The target is a nuclear transport factor 2 family protein from a Gemmatimonadota bacterium.

Target sequence: MTRHAFTLALAIAATACVQAQPGVEAPSDELAPYLPTAEQKAEVTATLQLLFDALETGDEALLRSVTDPSVVMHFTETRDGITTFGSSTLDGLAERISSSEAPLIERFWDPIVVVDGSLATIWTPYDFYVGENFSHCGVDAANMMAGEEGWRIVALSWTRFQPPACELHPEGPPSM

Starting minibinder: QEFEPMDEGNIWVYLQMLADGKEPTPEQEEIFQEAIQKLVDAGKAEELVEKVAKANPEAAEILKRILQ

Computed backbone of the complex, before any changes:
Amino acid sequence: MTRHAFTLALAIAATACVQAQPGVEAPSDELAPYLPTAEQKAEVTATLQLLFDALETGDEALLRSVTDPSVVMHFTETRDGITTFGSSTLDGLAERISSSEAPLIERFWDPIVVVDGSLATIWTPYDFYVGENFSHCGVDAANMMAGEEGWRIVALSWTRFQPPACELHPEGPPSM
Amino acid sequence: QEFEPMDEGNIWVYLQMLADGKEPTPEQEEIFQEAIQKLVDAGKAEELVEKVAKANPEAAEILKRILQ
Repeated sequence: MTRHAFTLALAIAATACVQAQPGVEAPSDELAPYLPTAEQKAEVTATLQLLFDALETGDEALLRSVTDPSVVMHFTETRDGITTFGSSTLDGLAERISSSEAPLIERFWDPIVVVDGSLATIWTPYDFYVGENFSHCGVDAANMMAGEEGWRIVALSWTRFQPPACELHPEGPPSM
Repeated sequence: QEFEPMDEGNIWVYLQMLADGKEPTPEQEEIFQEAIQKLVDAGKAEELVEKVAKANPEAAEILKRILQ
């Protein structure tokens, strides 16, 4: 259902005279059961940070400690108005981080987290550097499941954009 | 030495940093200046100024000053 309050000049001008649109409710009331506690948000956020720590240090054991063996990873890349999509495997990522000559630096900020018991979803702006060089930015979206040893990532999807199509880190490039 | 997407990305990041009134470290300044030199050598400076101006006029003014 799309919200088009501005399109009264179109064929729906007559319907604007009828009544308030159903489904236009305050989203926060409907999300309240799923908002994380501070502890839950910190745990989910820390799990994502551990994934990025594994990228930076090339630590395969750490990578595997925060991911499920069946994790699925998909992305889109948009460049000059053309969008393509691809995927990665956990083993392929492990190979990349262990063979990279430069640290792979991924950062995120202002994450949105929702939780329902043993399921968490995180949605966050991110940027990515290869060593000291900017590579791309976009949004990371991950699903995590609670296990005996904490959260583990079962799905990771992201967009790859170039400025100005994505947000830049509010504090600027990483400190090296 | 070609002007690559990574070079443009570095320029965008450091222009925004400067537009926000933040000062690059000496190492960051070297990365920025190298990307700027590649931009100029590729003859793409006017194209990028126009692209930046559409998104961030203040950043575009900074870029124009750097290119003079």

All structures and binding changes here come from a computational model that assesses predicted interfaces, and none is measured.

What does M6I/A55S do, given that the binder's M6, in helix 1, rests against target N133, and its A55, in helix 3, against target P164? Computed binding stays about the same, and neither edit is kept. I6 lies against target F134 and S135 instead, while S55 stays on P164. Binder Q16 gains a hydrogen bond to the backbone of target H169 and binder N10 loses one to target N133, so the changes may offset each other.

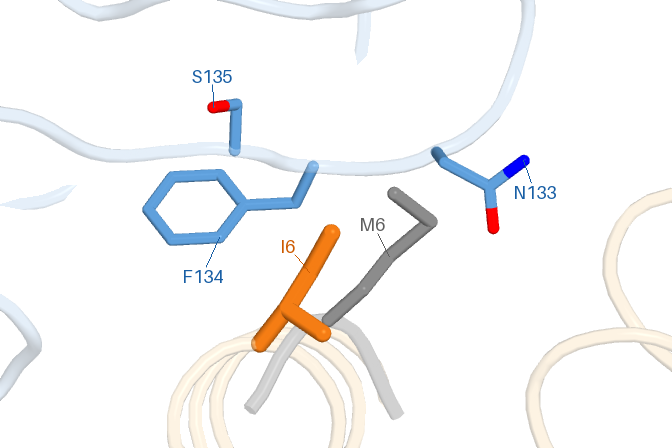
M6I beside target N133, F134 and S135, with the old side chain gray, the new one orange and target residues blue. Each close-up shows one of several predicted models, with close polar atoms joined by dashes; the text goes by what most predictions agree on, which may be fewer bonds.

How about G9M, at a helix 1 glycine that only grazes target F134 and Q162? This mutant is far less likely to bind, by the model, which cannot place it on the target with confidence. Glycine has no side chain, and that probably lets the helix come closer to the target than methionine allows.

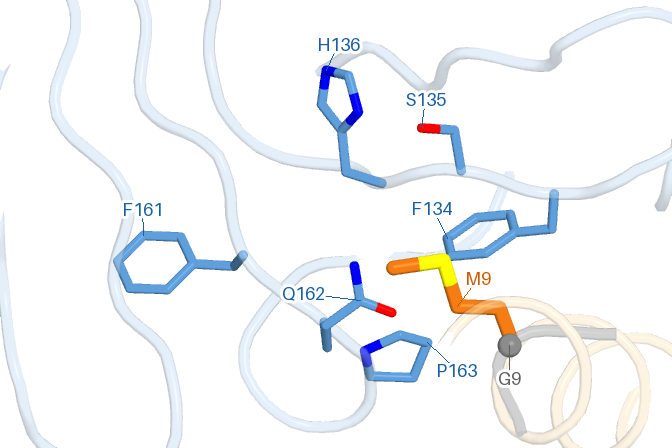
G9M laid onto the earlier design's pose, near target F134, S135, Q162 and P163.

What if M6E puts a negative charge in place of the methionine touching target N133? The modelled interaction gets stronger, and this becomes the best design so far. E6 forms a salt bridge with target R79 and lies against S135. Binder P5 now meets target Q162, binder I31 meets target N133, and Q16 and N10 change their hydrogen bonds as in the first mutant. Since that mutant also reached S135 without a predicted gain, pairing with the positive arginine is the likely benefit.

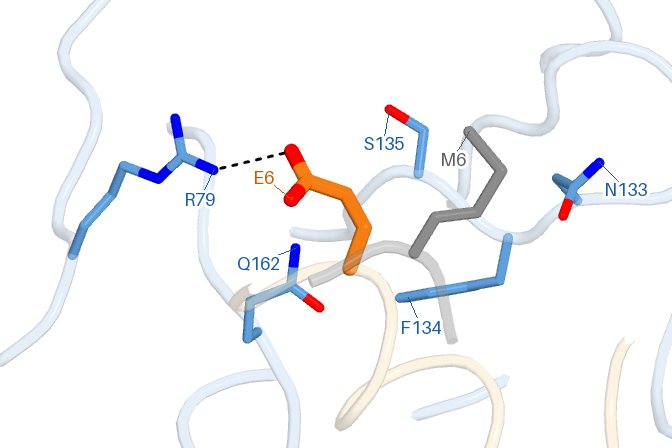
M6E with target R79, N133 and S135.

With E6 carried forward, what comes of W12R, which replaces a helix 1 tryptophan lying against target P163 and P164? Computed binding goes down sharply. R12 still touches both prolines and even hydrogen bonds to the backbone of P163, but binder Q16 loses its bond to target H169. Proline rings stack well on aromatic faces, and a flexible, charged arginine is probably a poor substitute for that broad surface.

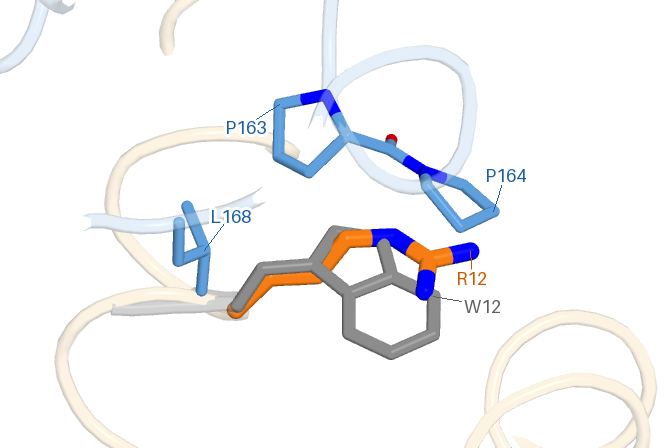
W12R beside target P163, P164 and L168.

How does W12I/I31H fare, changing the same tryptophan along with the helix 2 isoleucine that contacts target E132 and N133? The pair is predicted to impair binding greatly. I12 reaches target P163 but not P164, H31 stays against E132 and hydrogen bonds to N133, and binder Q16 again loses its backbone bond. Reduced cover of the prolines may contribute, though this mutant cannot separate the two edits.

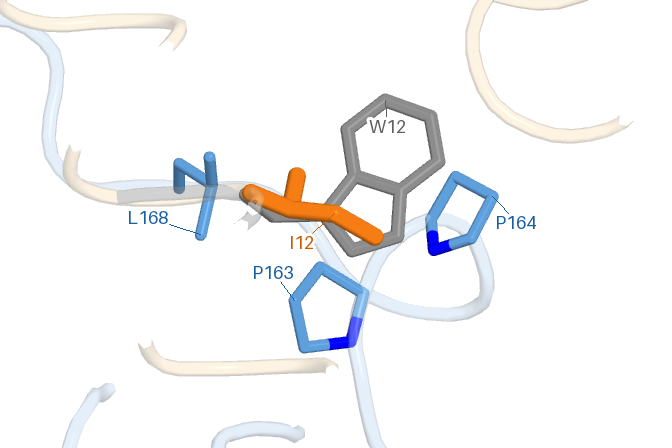
W12I with target P163, P164 and L168.

What about P5L/K51A, where binder P5 in helix 1 sits against target R79 and Q162, and K51 in helix 3 just brushes target P164? Predicted binding is essentially unchanged, so the best design so far still carries only M6E. L5 keeps the proline's partners, and A51 has no lasting contact with the target. Leucine seems an adequate stand-in, and the lysine probably contributes little.

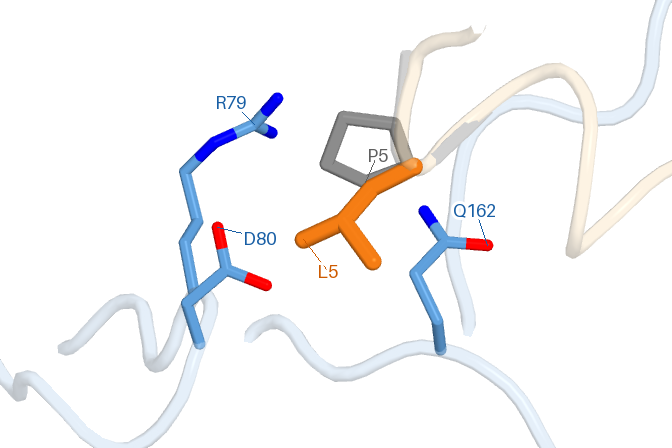
P5L near target R79, D80 and Q162.

Does Y14M matter, when this helix 1 tyrosine touches target P173 in the starting design but has no stable target contact in the best design so far? The modelled interaction gets weaker. M14 has no stable contact either, so the contacts do not explain the loss.

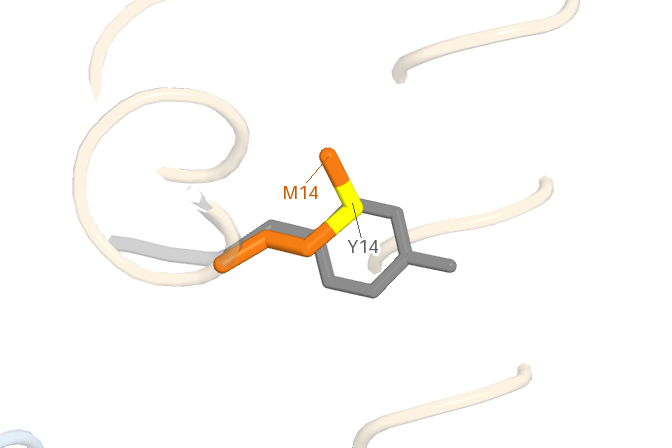
Y14M, with no target residue close enough to be drawn.

What follows from E4Q/V13L, given that binder E4, in a loop, lightly touches target R79, while V13 in helix 1 nestles against target F134, L168 and P173? By the model, the mutant is much less likely to bind. No reliable bound arrangement emerges. Leucine may be too long for a hydrophobic site that fits valine, but the lost charge at position 4 could also play a part.

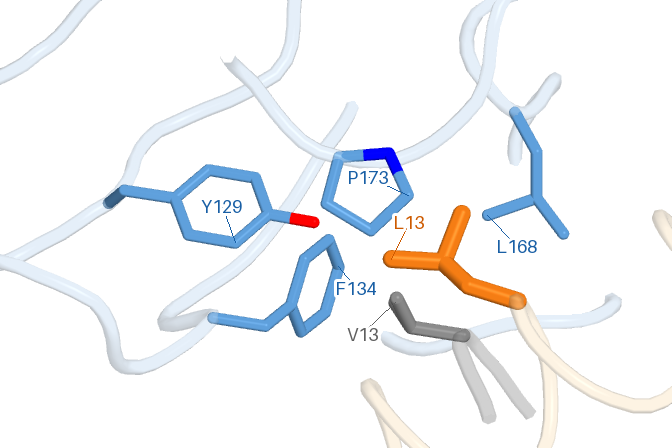
V13L among target Y129, F134, L168 and P173.

Binder N10, in helix 1, leans on target F134 and hydrogen bonds to its backbone, while binder I31 meets target E132 and N133, so what does N10I/I31H do? Computed binding falls steeply, and the model finds no convincing placement for the binder. An isoleucine side chain cannot make asparagine's hydrogen bond, which is a plausible cost, although I31H may share the responsibility.

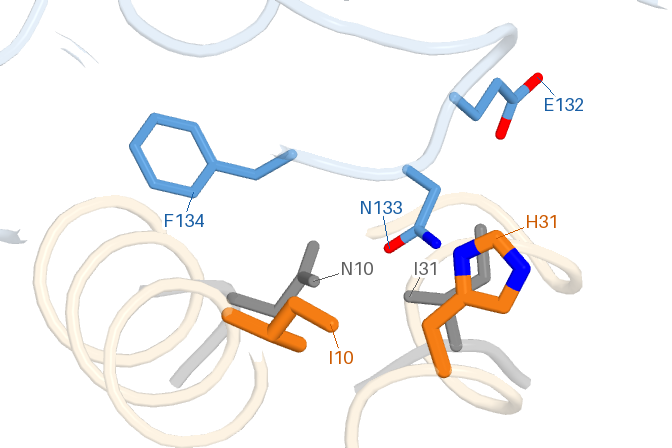
N10I/I31H with target E132, N133 and F134.

What happens with E6L, which puts leucine where the binder's glutamate pairs with target R79 and touches S135? The modelled interaction gets much weaker. L6 still touches S135, but the salt bridge is gone, binder P5 comes away from R79, and binder N10 no longer packs against target F134. With methionine, isoleucine and leucine all tried here, the comparison suggests that charge matters more than hydrophobic bulk.

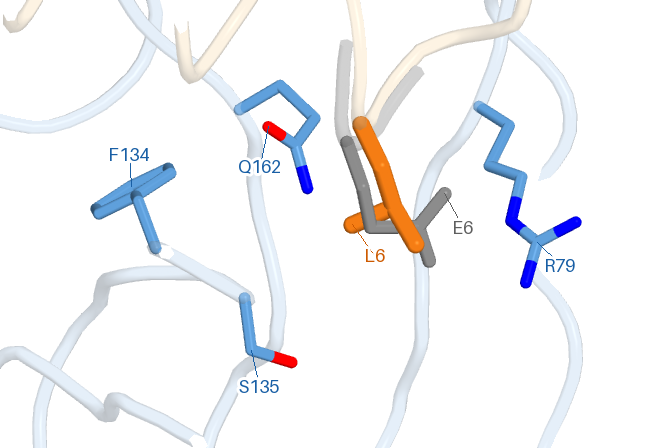
E6L beside target R79, F134, S135 and Q162.

And P5H, which brings a polar ring to the binder position resting on target R79 and Q162? It is predicted to impair binding. H5 keeps both partners and adds a hydrogen bond to target D80, but packing is lost between binder N10 and target F134, and between binder I31 and target N133. Histidine may shift the binder in a way leucine does not, costing more than the new bond returns.

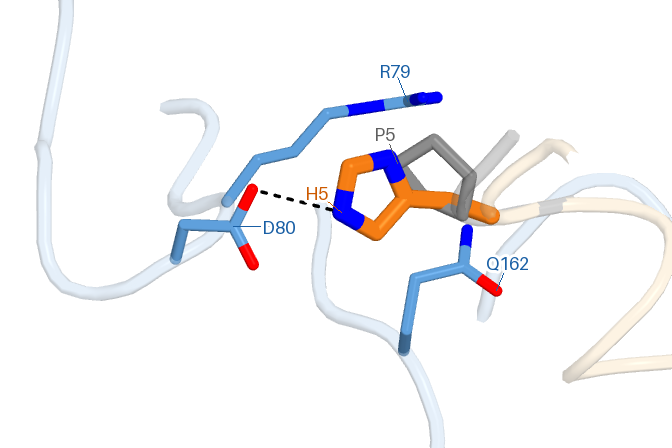
P5H near target R79, D80 and Q162.

How does the binder respond to I31N alone, a polar replacement for the helix 2 side chain lying against target E132 and N133? Computed binding goes down a long way. N31 hydrogen bonds to N133 but gives up the isoleucine's packing, and binder Q16 loses its bond to target H169. Even polar target residues have carbon atoms to pack against, and that fit appears to be worth more here than a hydrogen bond.

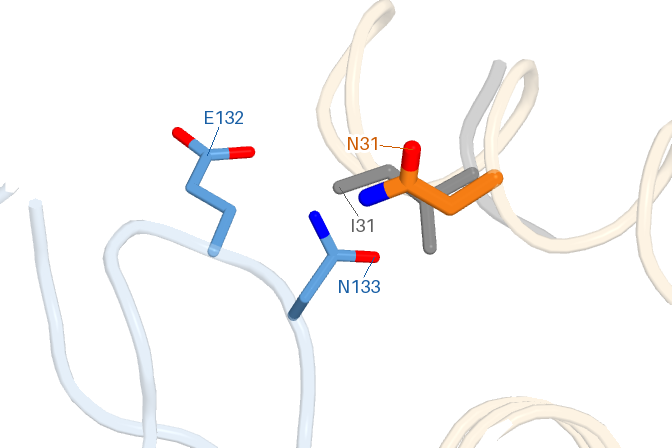
I31N with target E132 and N133.

What of I31K, which puts a positive charge on that same contact with acidic target E132 and its neighbour N133? This mutant is far less likely to bind, by the model. Its position on the target is too uncertain to read contacts from. Together with the asparagine and histidine mutants, it suggests that position 31 needs a hydrophobic side chain, perhaps for the binder's own fold as well.

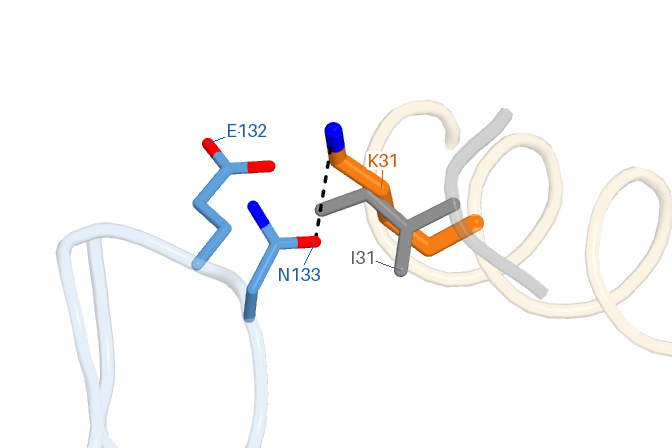
I31K beside target E132 and N133.

Where does E4Q/G9F lead, when binder E4 only skims target R79, and binder G9 only skims target F134, Q162 and P163? The edits are predicted to impair binding severely, and no dependable complex is found. E4Q is never tested alone, but the resemblance to G9M points to crowding at position 9. A glycine with faint contacts may mark a place with no room to spare.

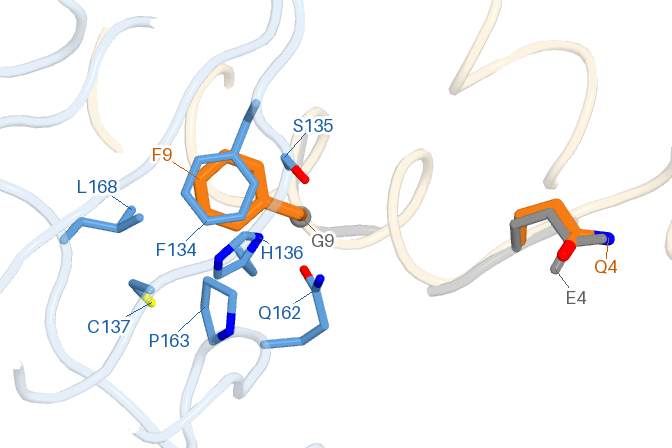
E4Q/G9F laid onto the earlier design's pose, near target F134, S135, Q162 and P163.

What does W12L do by itself, keeping a hydrophobic side chain where the tryptophan covers target P163 and P164? The modelled interaction becomes far weaker. L12 contacts only P163, binder E6 leaves target S135, and binder Q16 loses its bond to target H169. Arginine, isoleucine and leucine all lack tryptophan's wide, flat rings, which are probably what this proline pair favors.

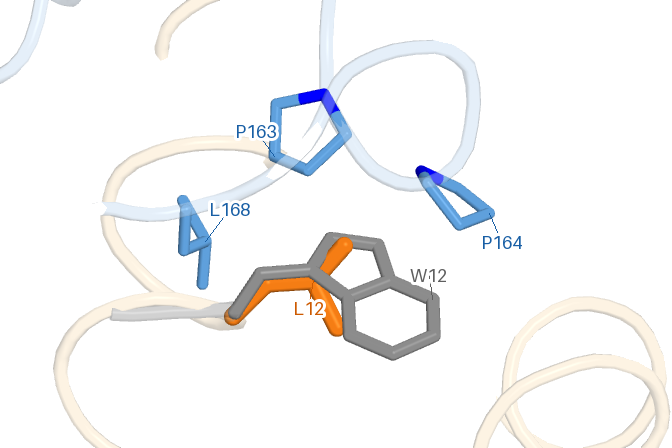
W12L with target P163, P164 and L168.

What results from T25S/E27S, where binder T25, in a loop, has no persistent target contact, and E27 in helix 2 just reaches target E132? Computed binding goes up greatly, and both edits are kept. S27 hydrogen bonds to E132, and S25 now brushes the same residue. Replacing a glutamate near another glutamate plausibly trades repulsion for a hydrogen bond, though neither edit is tested alone and the credit belongs to the pair.

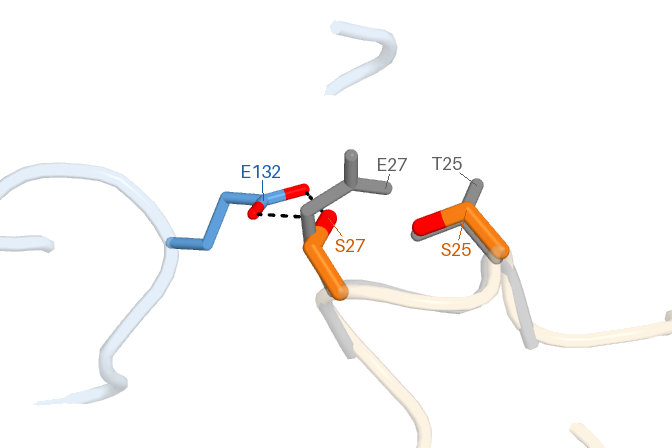
T25S/E27S beside target E132.

The best design overall is M6E/T25S/E27S, with a confidently modelled interface and far stronger predicted binding than the start: QEFEPEDEGNIWVYLQMLADGKEPSPSQEEIFQEAIQKLVDAGKAEELVEKVAKANPEAAEILKRILQ

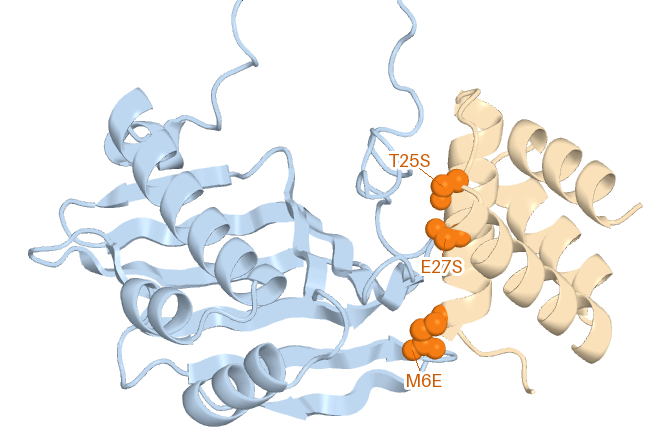
The whole final complex, with the target pale blue, the binder pale orange and the side chains of M6E/T25S/E27S as orange spheres.

So what does this target want from a binder? The predictions favor an interface carried mainly by helix 1, with an acidic side chain at position 6 for target R79 and a tryptophan at 12 across target P163 and P164. They favor keeping glycine at 9 and, on the less direct evidence of paired edits, asparagine at 10 for the backbone of target F134 and a compact valine at 13 against target F134, L168 and P173. Binder Q16 and K22 bond to the backbone of target H169 and E171 respectively, and binder M17 rests on target P173, though none of these is varied. In and just before helix 2, the predictions favor hydrophobic isoleucine at 31 and small, neutral serines at 25 and 27 near target E132.

They disfavor bulk at binder position 9, a hydrophobic residue in place of E6, smaller or charged replacements for W12, polar or charged residues at 31, histidine at 5 and methionine at 14. They also weigh against adding a hydrogen bond at the expense of existing packing.